# Designing a minibinder against a DUF1905 domain-containing protein

The target was a DUF1905 domain-containing protein from Actinomycetota.

Target sequence: MSAVYSFDSELWEWTSKTSWFFLDVPESDADDIEERFGRSAAGFGSVRVEVTIGSSTWQTSIFPSKEKETYVLPVKKAIRTAEQLVAGSVARVELTVIID

Starting binder sequence: SKIERIIELLKRLEEKAKKSGDPNYLKEAKKKIKRIIKKLKKLAKNEKALDRIIKALERFLKFADEDDDEEDYAIYLNYILKNLEKEIKKLKQ

Folding the sequences together gives this model.
């Protein structure tokens, strides 16, 4: 049984030595994901997912973030370019958990 | 120590991932991580604490092969290394 989540989220930029871009998973979806899938020891709580935004579908991982108190979903440059996303853009996300 | 040297090699890979525009970076990084796993397996014959580190790096390689984008690779590696450093500090304490 696949678990599918759909939500809107605003892209934000994390800047350190490099700029990375993330979407937050809404707290209710994140709680459900954590309860059902979040116990992978080898991933340190990260969860492998397939993501669809617009016409782009790709696989990545979502990561627990204490600062955001939810999972954060990285959006790589190729996707940002294809879907014309910048910090502040709101994206409609379809997220499917991959059982590994 | 041998474990500390391995951590240093992983940190160098993470730093290169953050700065890399090199199209061959992923191929080189994957090769180095495979060698690190081999070294860890030799050390882990009597150290079950290293099994978690090995499994984390193997999981990374499994998913990195499905995504050739340097950014996604670097983010994942950064997360794994932060958690590995926490685990290793516990072993030394």
């Amino acid at each position: 049984m696949s678990a599918v989540y759909s939500f809107d989220s605003e892209l934000w930029e994390w800047t350190s030595k490099t700029s990375w871009f993330f979407l937050d998973v809404p707290e209710s979806d994140a709680d459900d994901i954590e309860e059902r899938f979040g116990r992978s020891a080898a991933g340190f709580g990260s969860v492998r997912v397939e993501v669809t935004i617009g016409s782009s579908t790709w696989q990545t991982s979502i990561f627990p973030s204490k600062e955001k108190e939810t999972y954060v979903l990285p959006v790589k440059k190729a996707i940002r370019t294809a879907e014309q996303l910048v910090a502040g853009s709101v994206a409609r996300v379809e997220l499917t958990v991959i059982i590994d | 120590s041998k474990i500390e040297r391995i951590i240093e090699l992983l940190k160098r890979l993470e730093e290169k991932a953050k700065k890399s525009g090199d199209p061959n970076y992923l191929k080189e990084a994957k090769k180095k991580i495979k060698r690190i796993i081999k070294k860890l397996k030799k050390l882990a014959k009597n150290e079950k604490a290293l099994d978690r580190i090995i499994k984390a790096l193997e999981r990374f390689l499994k998913f990195a092969d499905e995504d050739d984008d340097e950014e996604d690779y670097a983010i994942y590696l950064n997360y794994i290394l932060k958690n590995l450093e926490k685990e290793i500090k516990k072993l030394k304490q």

All structures and binding outcomes here were predicted by computation, and none was measured.

## I75M+Y79F

Relative to the starting design, I75M+Y79F was likely very detrimental to binding. Both positions lay in binder helix 4. I75 had nestled against target W20, F22, F63 and P74, while Y79 had touched target F44, F63 and P64 and hydrogen-bonded to the F44 backbone. Methionine is more flexible than isoleucine, and phenylalanine lacks tyrosine's hydroxyl. The variant could not be placed reliably on the target, and either mutation could have been responsible.

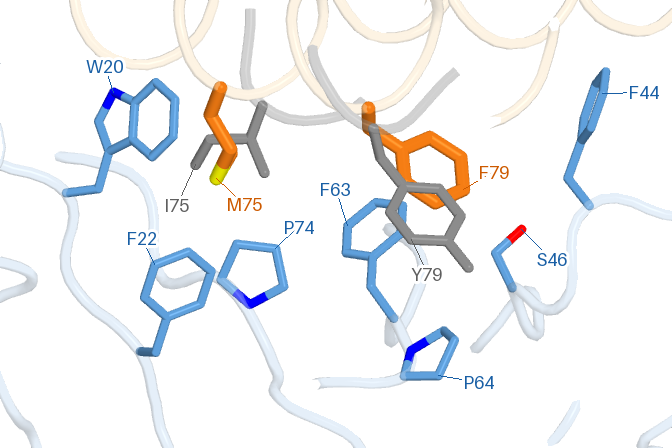
Y79F and I75M near target W20, F22, F44 and F63, with old side chains gray, new ones orange and target residues blue. Throughout, dashed lines are the polar contacts of just the one model drawn; some don't hold up in repeat predictions, and the text doesn't count them.

## K55D+Y79T

The binder with K55D+Y79T was predicted to be a much weaker hit than the starting design. K55, in binder helix 3, had only grazed target A42, whereas Y79 had been central to the interface. No dependable complex emerged. Threonine's inability to reach as far as tyrosine was a plausible cause, although the charge reversal at binder position 55 could also have mattered.

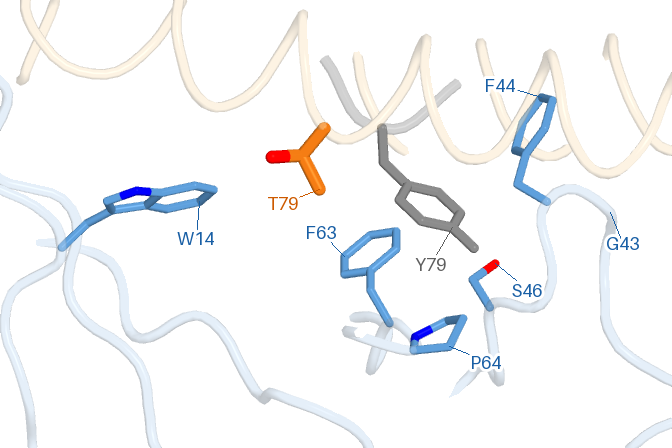
Y79T with target F44, F63 and P64.

## Y76I

For predicted binding, Y76I was strongly detrimental. Y76, in binder helix 4, had rested against target F63, and with isoleucine the binding arrangement became uncertain. This single mutation suggested that being hydrophobic was not enough here: a short, branched side chain probably could not replace the broad face of a ring.

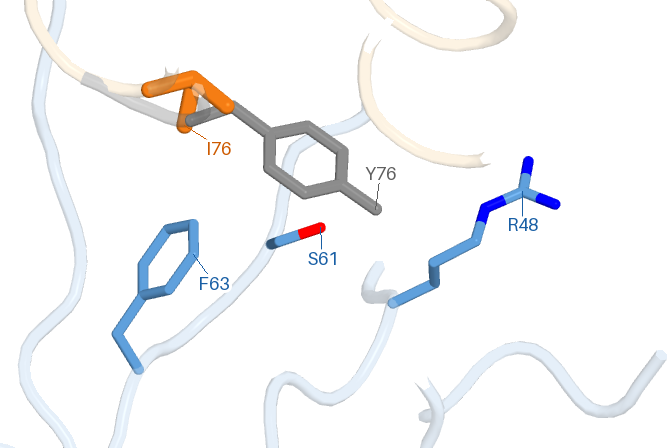
Y76I with target R48, S61 and F63.

## F63L

According to the model, F63L likely had little effect on binding, and it was not kept. In binder helix 3, leucine leaned on target R48 as phenylalanine had, so a ring appeared unnecessary. Elsewhere, the salt bridge to target K76 passed from binder D67 to D69, binder A56 met target A42, and binder E71 left target W20.

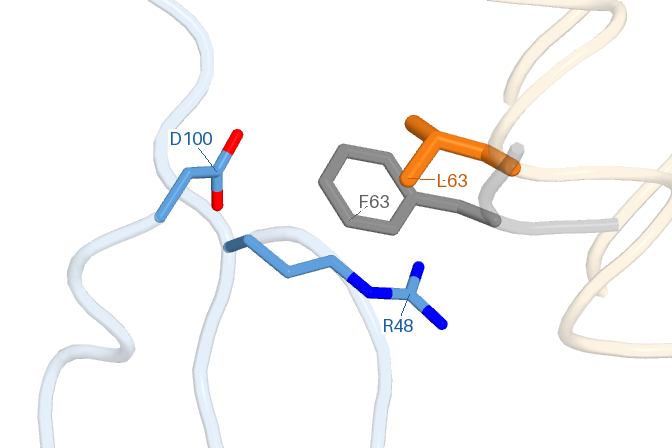
F63L with target R48 and D100.

## E66H

Relative to the starting design, E66H was likely neutral for binding and was not adopted. Both glutamate and histidine at this helix 3 position only brushed target R48 and Q59, which may explain why the negative charge was dispensable. A new salt bridge between binder D72 and target K76 brought no evident benefit.

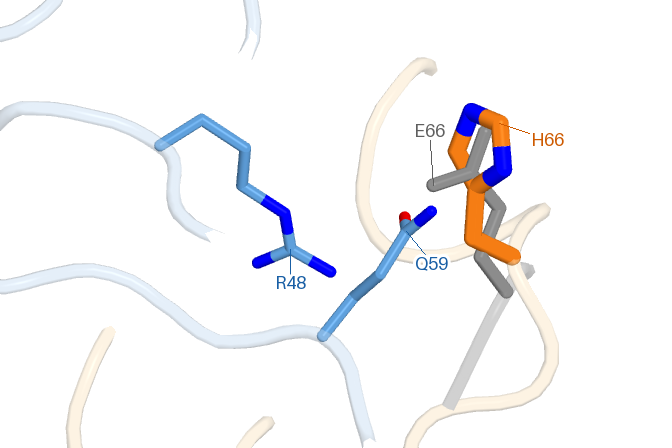
E66H with target R48 and Q59.

## I75M

The binder with I75M alone was a weaker predicted hit than the starting design. Methionine reached the same target residues, W20, F22, F63 and P74, but the more rigid isoleucine may have fitted them better. Binder R59 also lost its hydrogen bond to target S46, and binder E71 its contact with target W20. The loss was milder than with I75M+Y79F, suggesting that removing the binder's Y79 hydroxyl had carried a cost of its own.

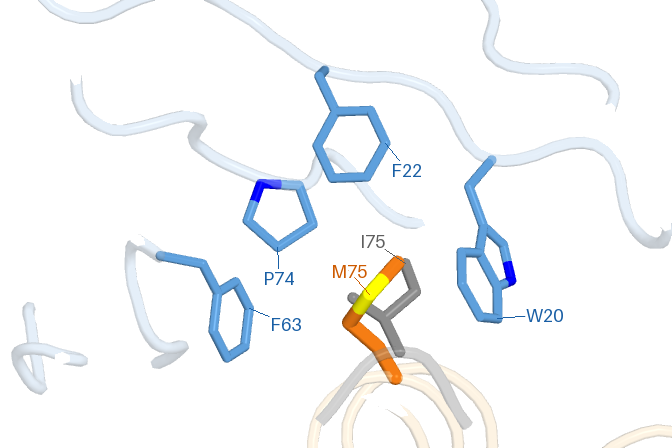
I75M with target W20, F22, F63 and P74.

## Y79I+L84V

For binding as modelled, Y79I+L84V was highly detrimental. Both original side chains in binder helix 4 had lain against target F44, and the variant had no trustworthy placement. Isoleucine offered neither the ring nor the hydroxyl of Y79, and both replacements branch close to the backbone, which helices tend to disfavor. Their effects could not be separated.

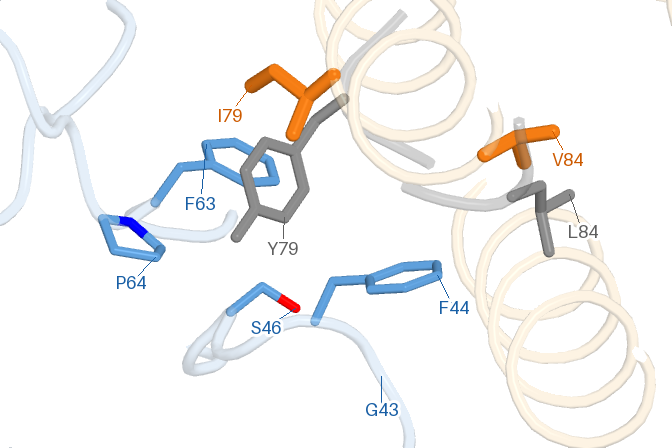
Y79I and L84V with target F44, F63 and P64.

## I80V+N83D

The model indicated that I80V+N83D likely diminished binding greatly. Binder I80 and N83, in helix 4, had both bordered target F44, and the model could not settle on a complex once they were changed. Valine removed some nonpolar surface and aspartate introduced a charge, either of which could have made a poorer home for the target's ring.

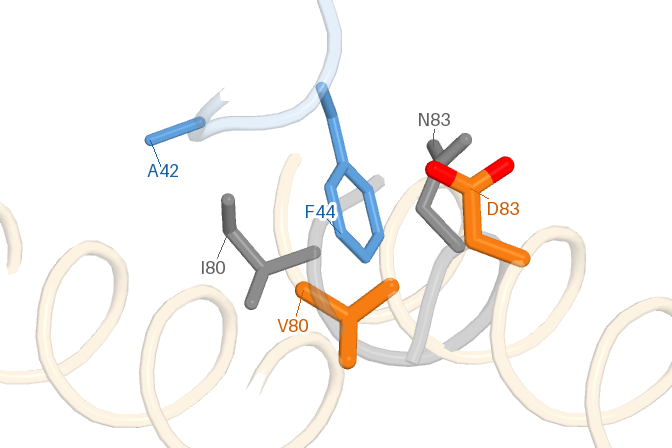
I80V and N83D with target A42 and F44.

## N78Y+L84A

Relative to the starting design, N78Y+L84A was likely beneficial for binding, and it became the best design so far. In binder helix 4, N78 had touched target W20, and tyrosine extended that contact to target W14. Alanine at binder position 84 largely withdrew from target F44. A ring against the tryptophans was an attractive explanation, but alanine also favors helices, and neither mutation was tested alone.

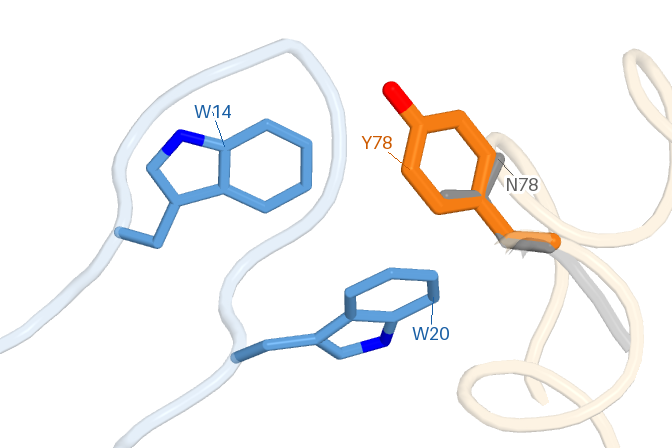
N78Y with target W14 and W20.

## A56L+K62R

The binder with A56L+K62R was expected to be a far weaker hit than the best design so far. Both positions lay in helix 3, and neither lysine nor arginine at 62 held a lasting target contact. Binder A56 had sat against target F44, and leucine touched target G43 as well. Binder Y79, however, shifted toward target F22, losing target P64 and F44, including the backbone hydrogen bond. The bulkier leucine may have crowded the target's F44 loop.

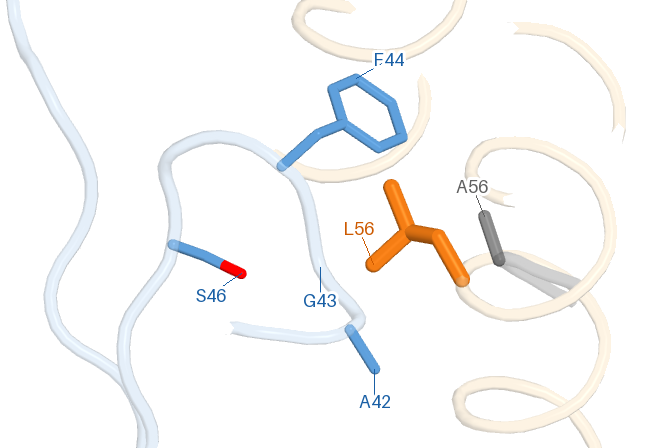
A56L with target A42, G43 and F44.

## K18R

For predicted binding, K18R was strongly beneficial, and it joined N78Y+L84A in the best design so far. From binder helix 1, lysine had only skimmed target K17, T18 and W20, whereas arginine settled against them. Its flat guanidinium group can lie along aromatic rings and probably suited this surface better than lysine's amine. Binder K55 also closed on target A42, and the backbones of binder A56 and target A42 formed a hydrogen bond.

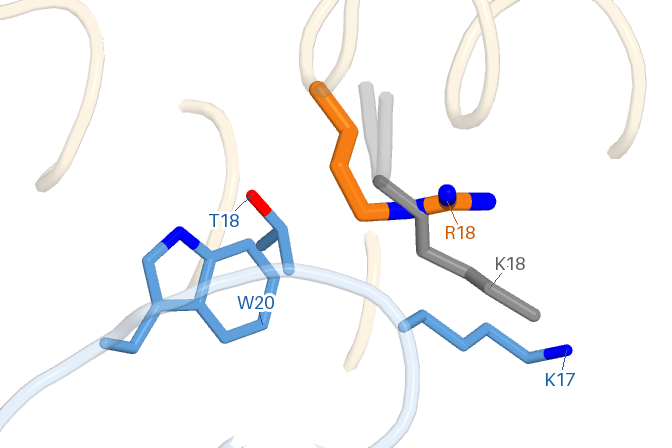
K18R with target K17, T18 and W20.

## R18Y+E66D

By the model's account, R18Y+E66D likely diminished binding, so it was not kept. Tyrosine retained the binder arginine's contacts with target K17, T18 and W20 and added a hydrogen bond to K17. Aspartate at binder position 66 lost a faint contact with target Q59. These contacts did not readily explain the decline, though the earlier tolerance of E66H pointed tentatively to the loss of arginine.

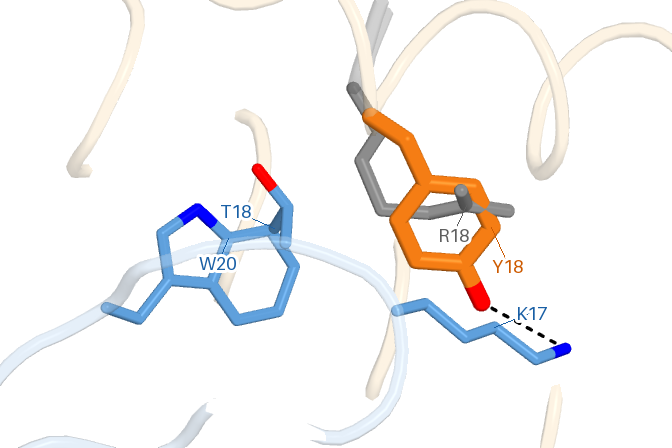
R18Y with target K17, T18 and W20.

## R59N+F63R

Relative to the best design so far, R59N+F63R was likely very detrimental to binding. In binder helix 3, R59 had lain against target A42, which the shorter asparagine no longer held. Arginine at binder position 63 hydrogen-bonded to target S61 but put a positive charge beside target R48, where uncharged leucine had been tolerated. Repulsion and the lost contact could both have contributed.

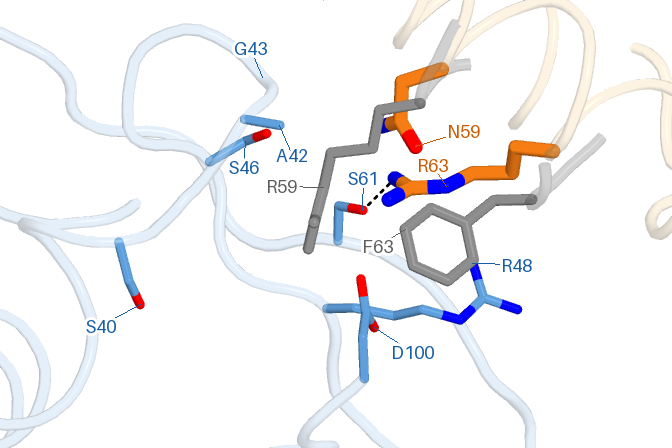
R59N and F63R with target A42, R48 and S61.

## I53L+D72N

The binder with I53L+D72N was a much weaker predicted hit than the best design so far. Position 53, in helix 3, remained at the fringe of target F44. In helix 4, D72 had hydrogen-bonded to target T60, whereas asparagine only grazed target T60 and K76. Binder A56 and Y79 also lost their hydrogen bonds to the target backbone. A carboxylate may have suited this site better, but I53L could also have disturbed the fit around target F44.

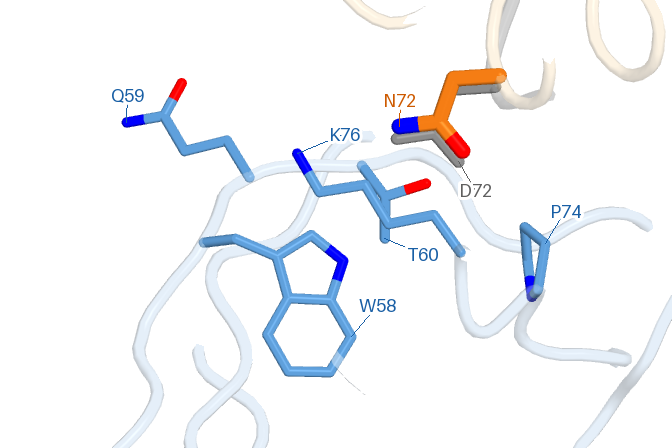
D72N with target T60 and K76.

## A56G

For modelled binding, A56G was severely detrimental. Binder A56 had touched target F44 and shared a backbone hydrogen bond with target A42, but glycine was left only loosely near both. Losing the methyl group probably removed a snug contact and made helix 3 more flexible. Together with the leucine variant, this suggested a space sized for alanine.

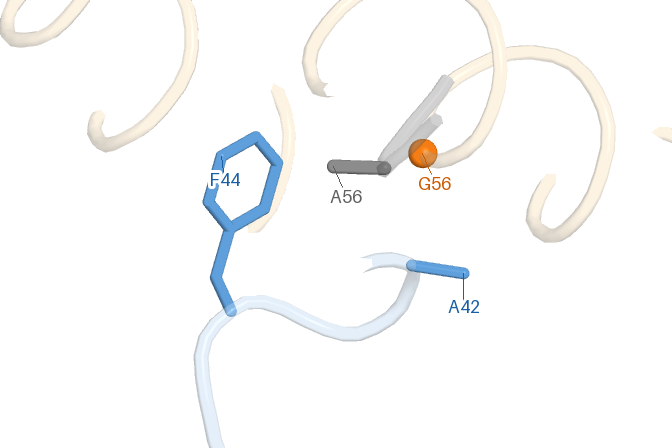
A56G with target A42 and F44.

## D69N+Y78F

The prediction was that D69N+Y78F likely diminished binding relative to the best design so far. D69, in the binder loop before helix 4, had rested against target K76, and uncharged asparagine made only glancing contact. Phenylalanine at binder position 78 kept target W14 and W20 but lost the contact tyrosine had by then made with target K17. The missing charge, the missing hydroxyl or both could have been responsible.

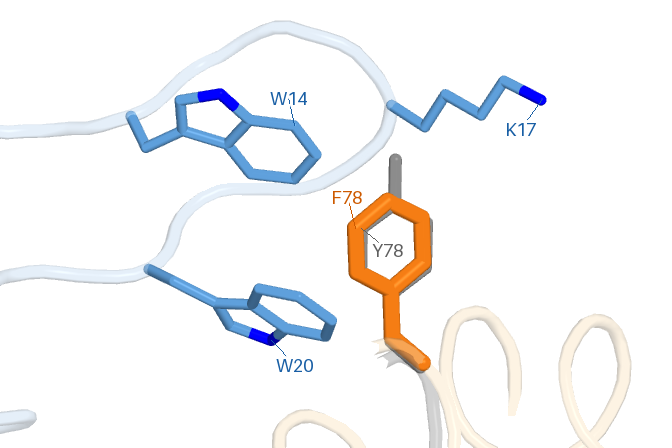
Y78F with target W14, K17 and W20.

## E71D+Y79L

Relative to the best design so far, E71D+Y79L was likely highly detrimental to binding. E71, in binder helix 4, had touched target K76, hydrogen-bonded to the target's K77 backbone and formed a salt bridge with target R80. Aspartate kept the charge with less reach, while leucine removed the ring and hydroxyl of binder Y79. No reliable complex was obtained, so neither mutation could be singled out.

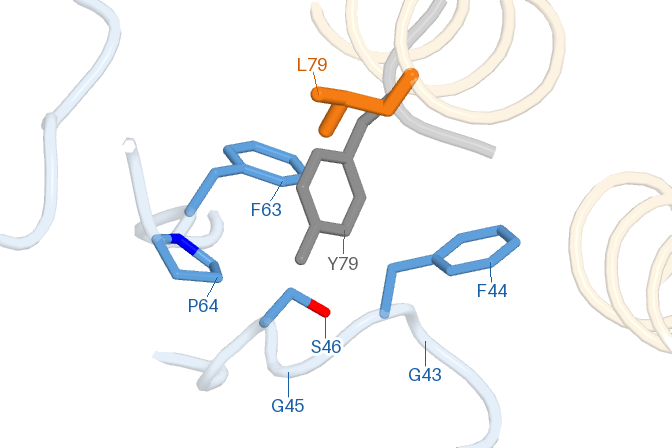
Y79L with target F44, F63 and P64.

## K19E

The binder with K19E was predicted to be a weaker hit than the best design so far. K19, in helix 1, had made no persistent target contact, and glutamate formed a salt bridge with target K17. Meanwhile, binder R18 lost target T18 and hydrogen-bonded to target S16. The new charge pair may have come at the expense of the neighboring arginine's fit.

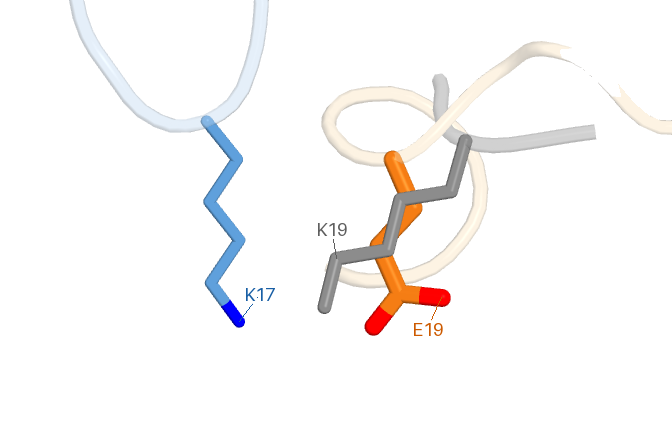
K19E with target K17.

## The final design and what this target wants

The best design overall carried K18R+N78Y+L84A. It was predicted to bind far better than the starting design, with a confidently modelled interface.

Final binder sequence: SKIERIIELLKRLEEKARKSGDPNYLKEAKKKIKRIIKKLKKLAKNEKALDRIIKALERFLKFADEDDDEEDYAIYLYYILKNAEKEIKKLKQ

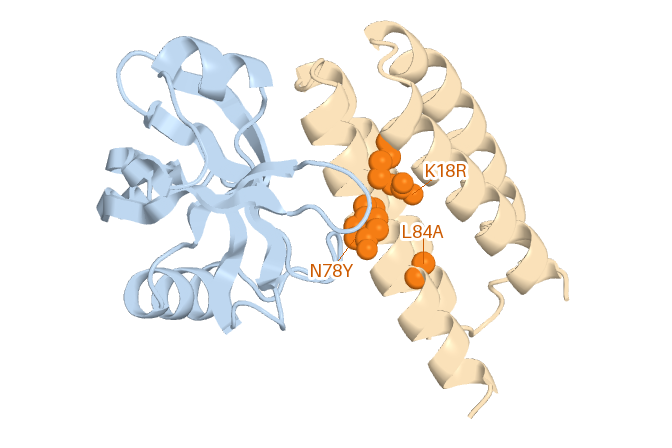
The final complex, with the target pale blue, the binder pale orange and side chains that differ from the start shown as orange spheres.

The predictions favored an aromatic and hydrophobic core on binder helix 4: isoleucine at 75 against target W20, F22, F63 and P74, tyrosine at 76 against target F63, and tyrosine at 79 bonded to the target's F44 backbone. Every variant replacing Y79 fared far worse, although each carried a second mutation.

Around target W20, they favored binder R18, the clearest gain from a single mutation, and binder Y78, whose support came from paired mutations. Beside target A42 and F44, binder position 56 was best left as alanine. Paired mutations also tentatively supported keeping binder R59, I80 and N83 along this loop, and acidic D69, E71 and D72 facing target T60, K76 and R80. Binder position 63 accepted leucine, and 66 accepted histidine.

The predictions argued against shrinking the core tyrosines, adding bulk or flexibility at binder position 56, placing a positive charge beside target R48, and introducing glutamate next to binder R18. They favored preserving the close fit of these positions over adding hydrogen bonds or salt bridges, which repeatedly appeared in variants that did no better.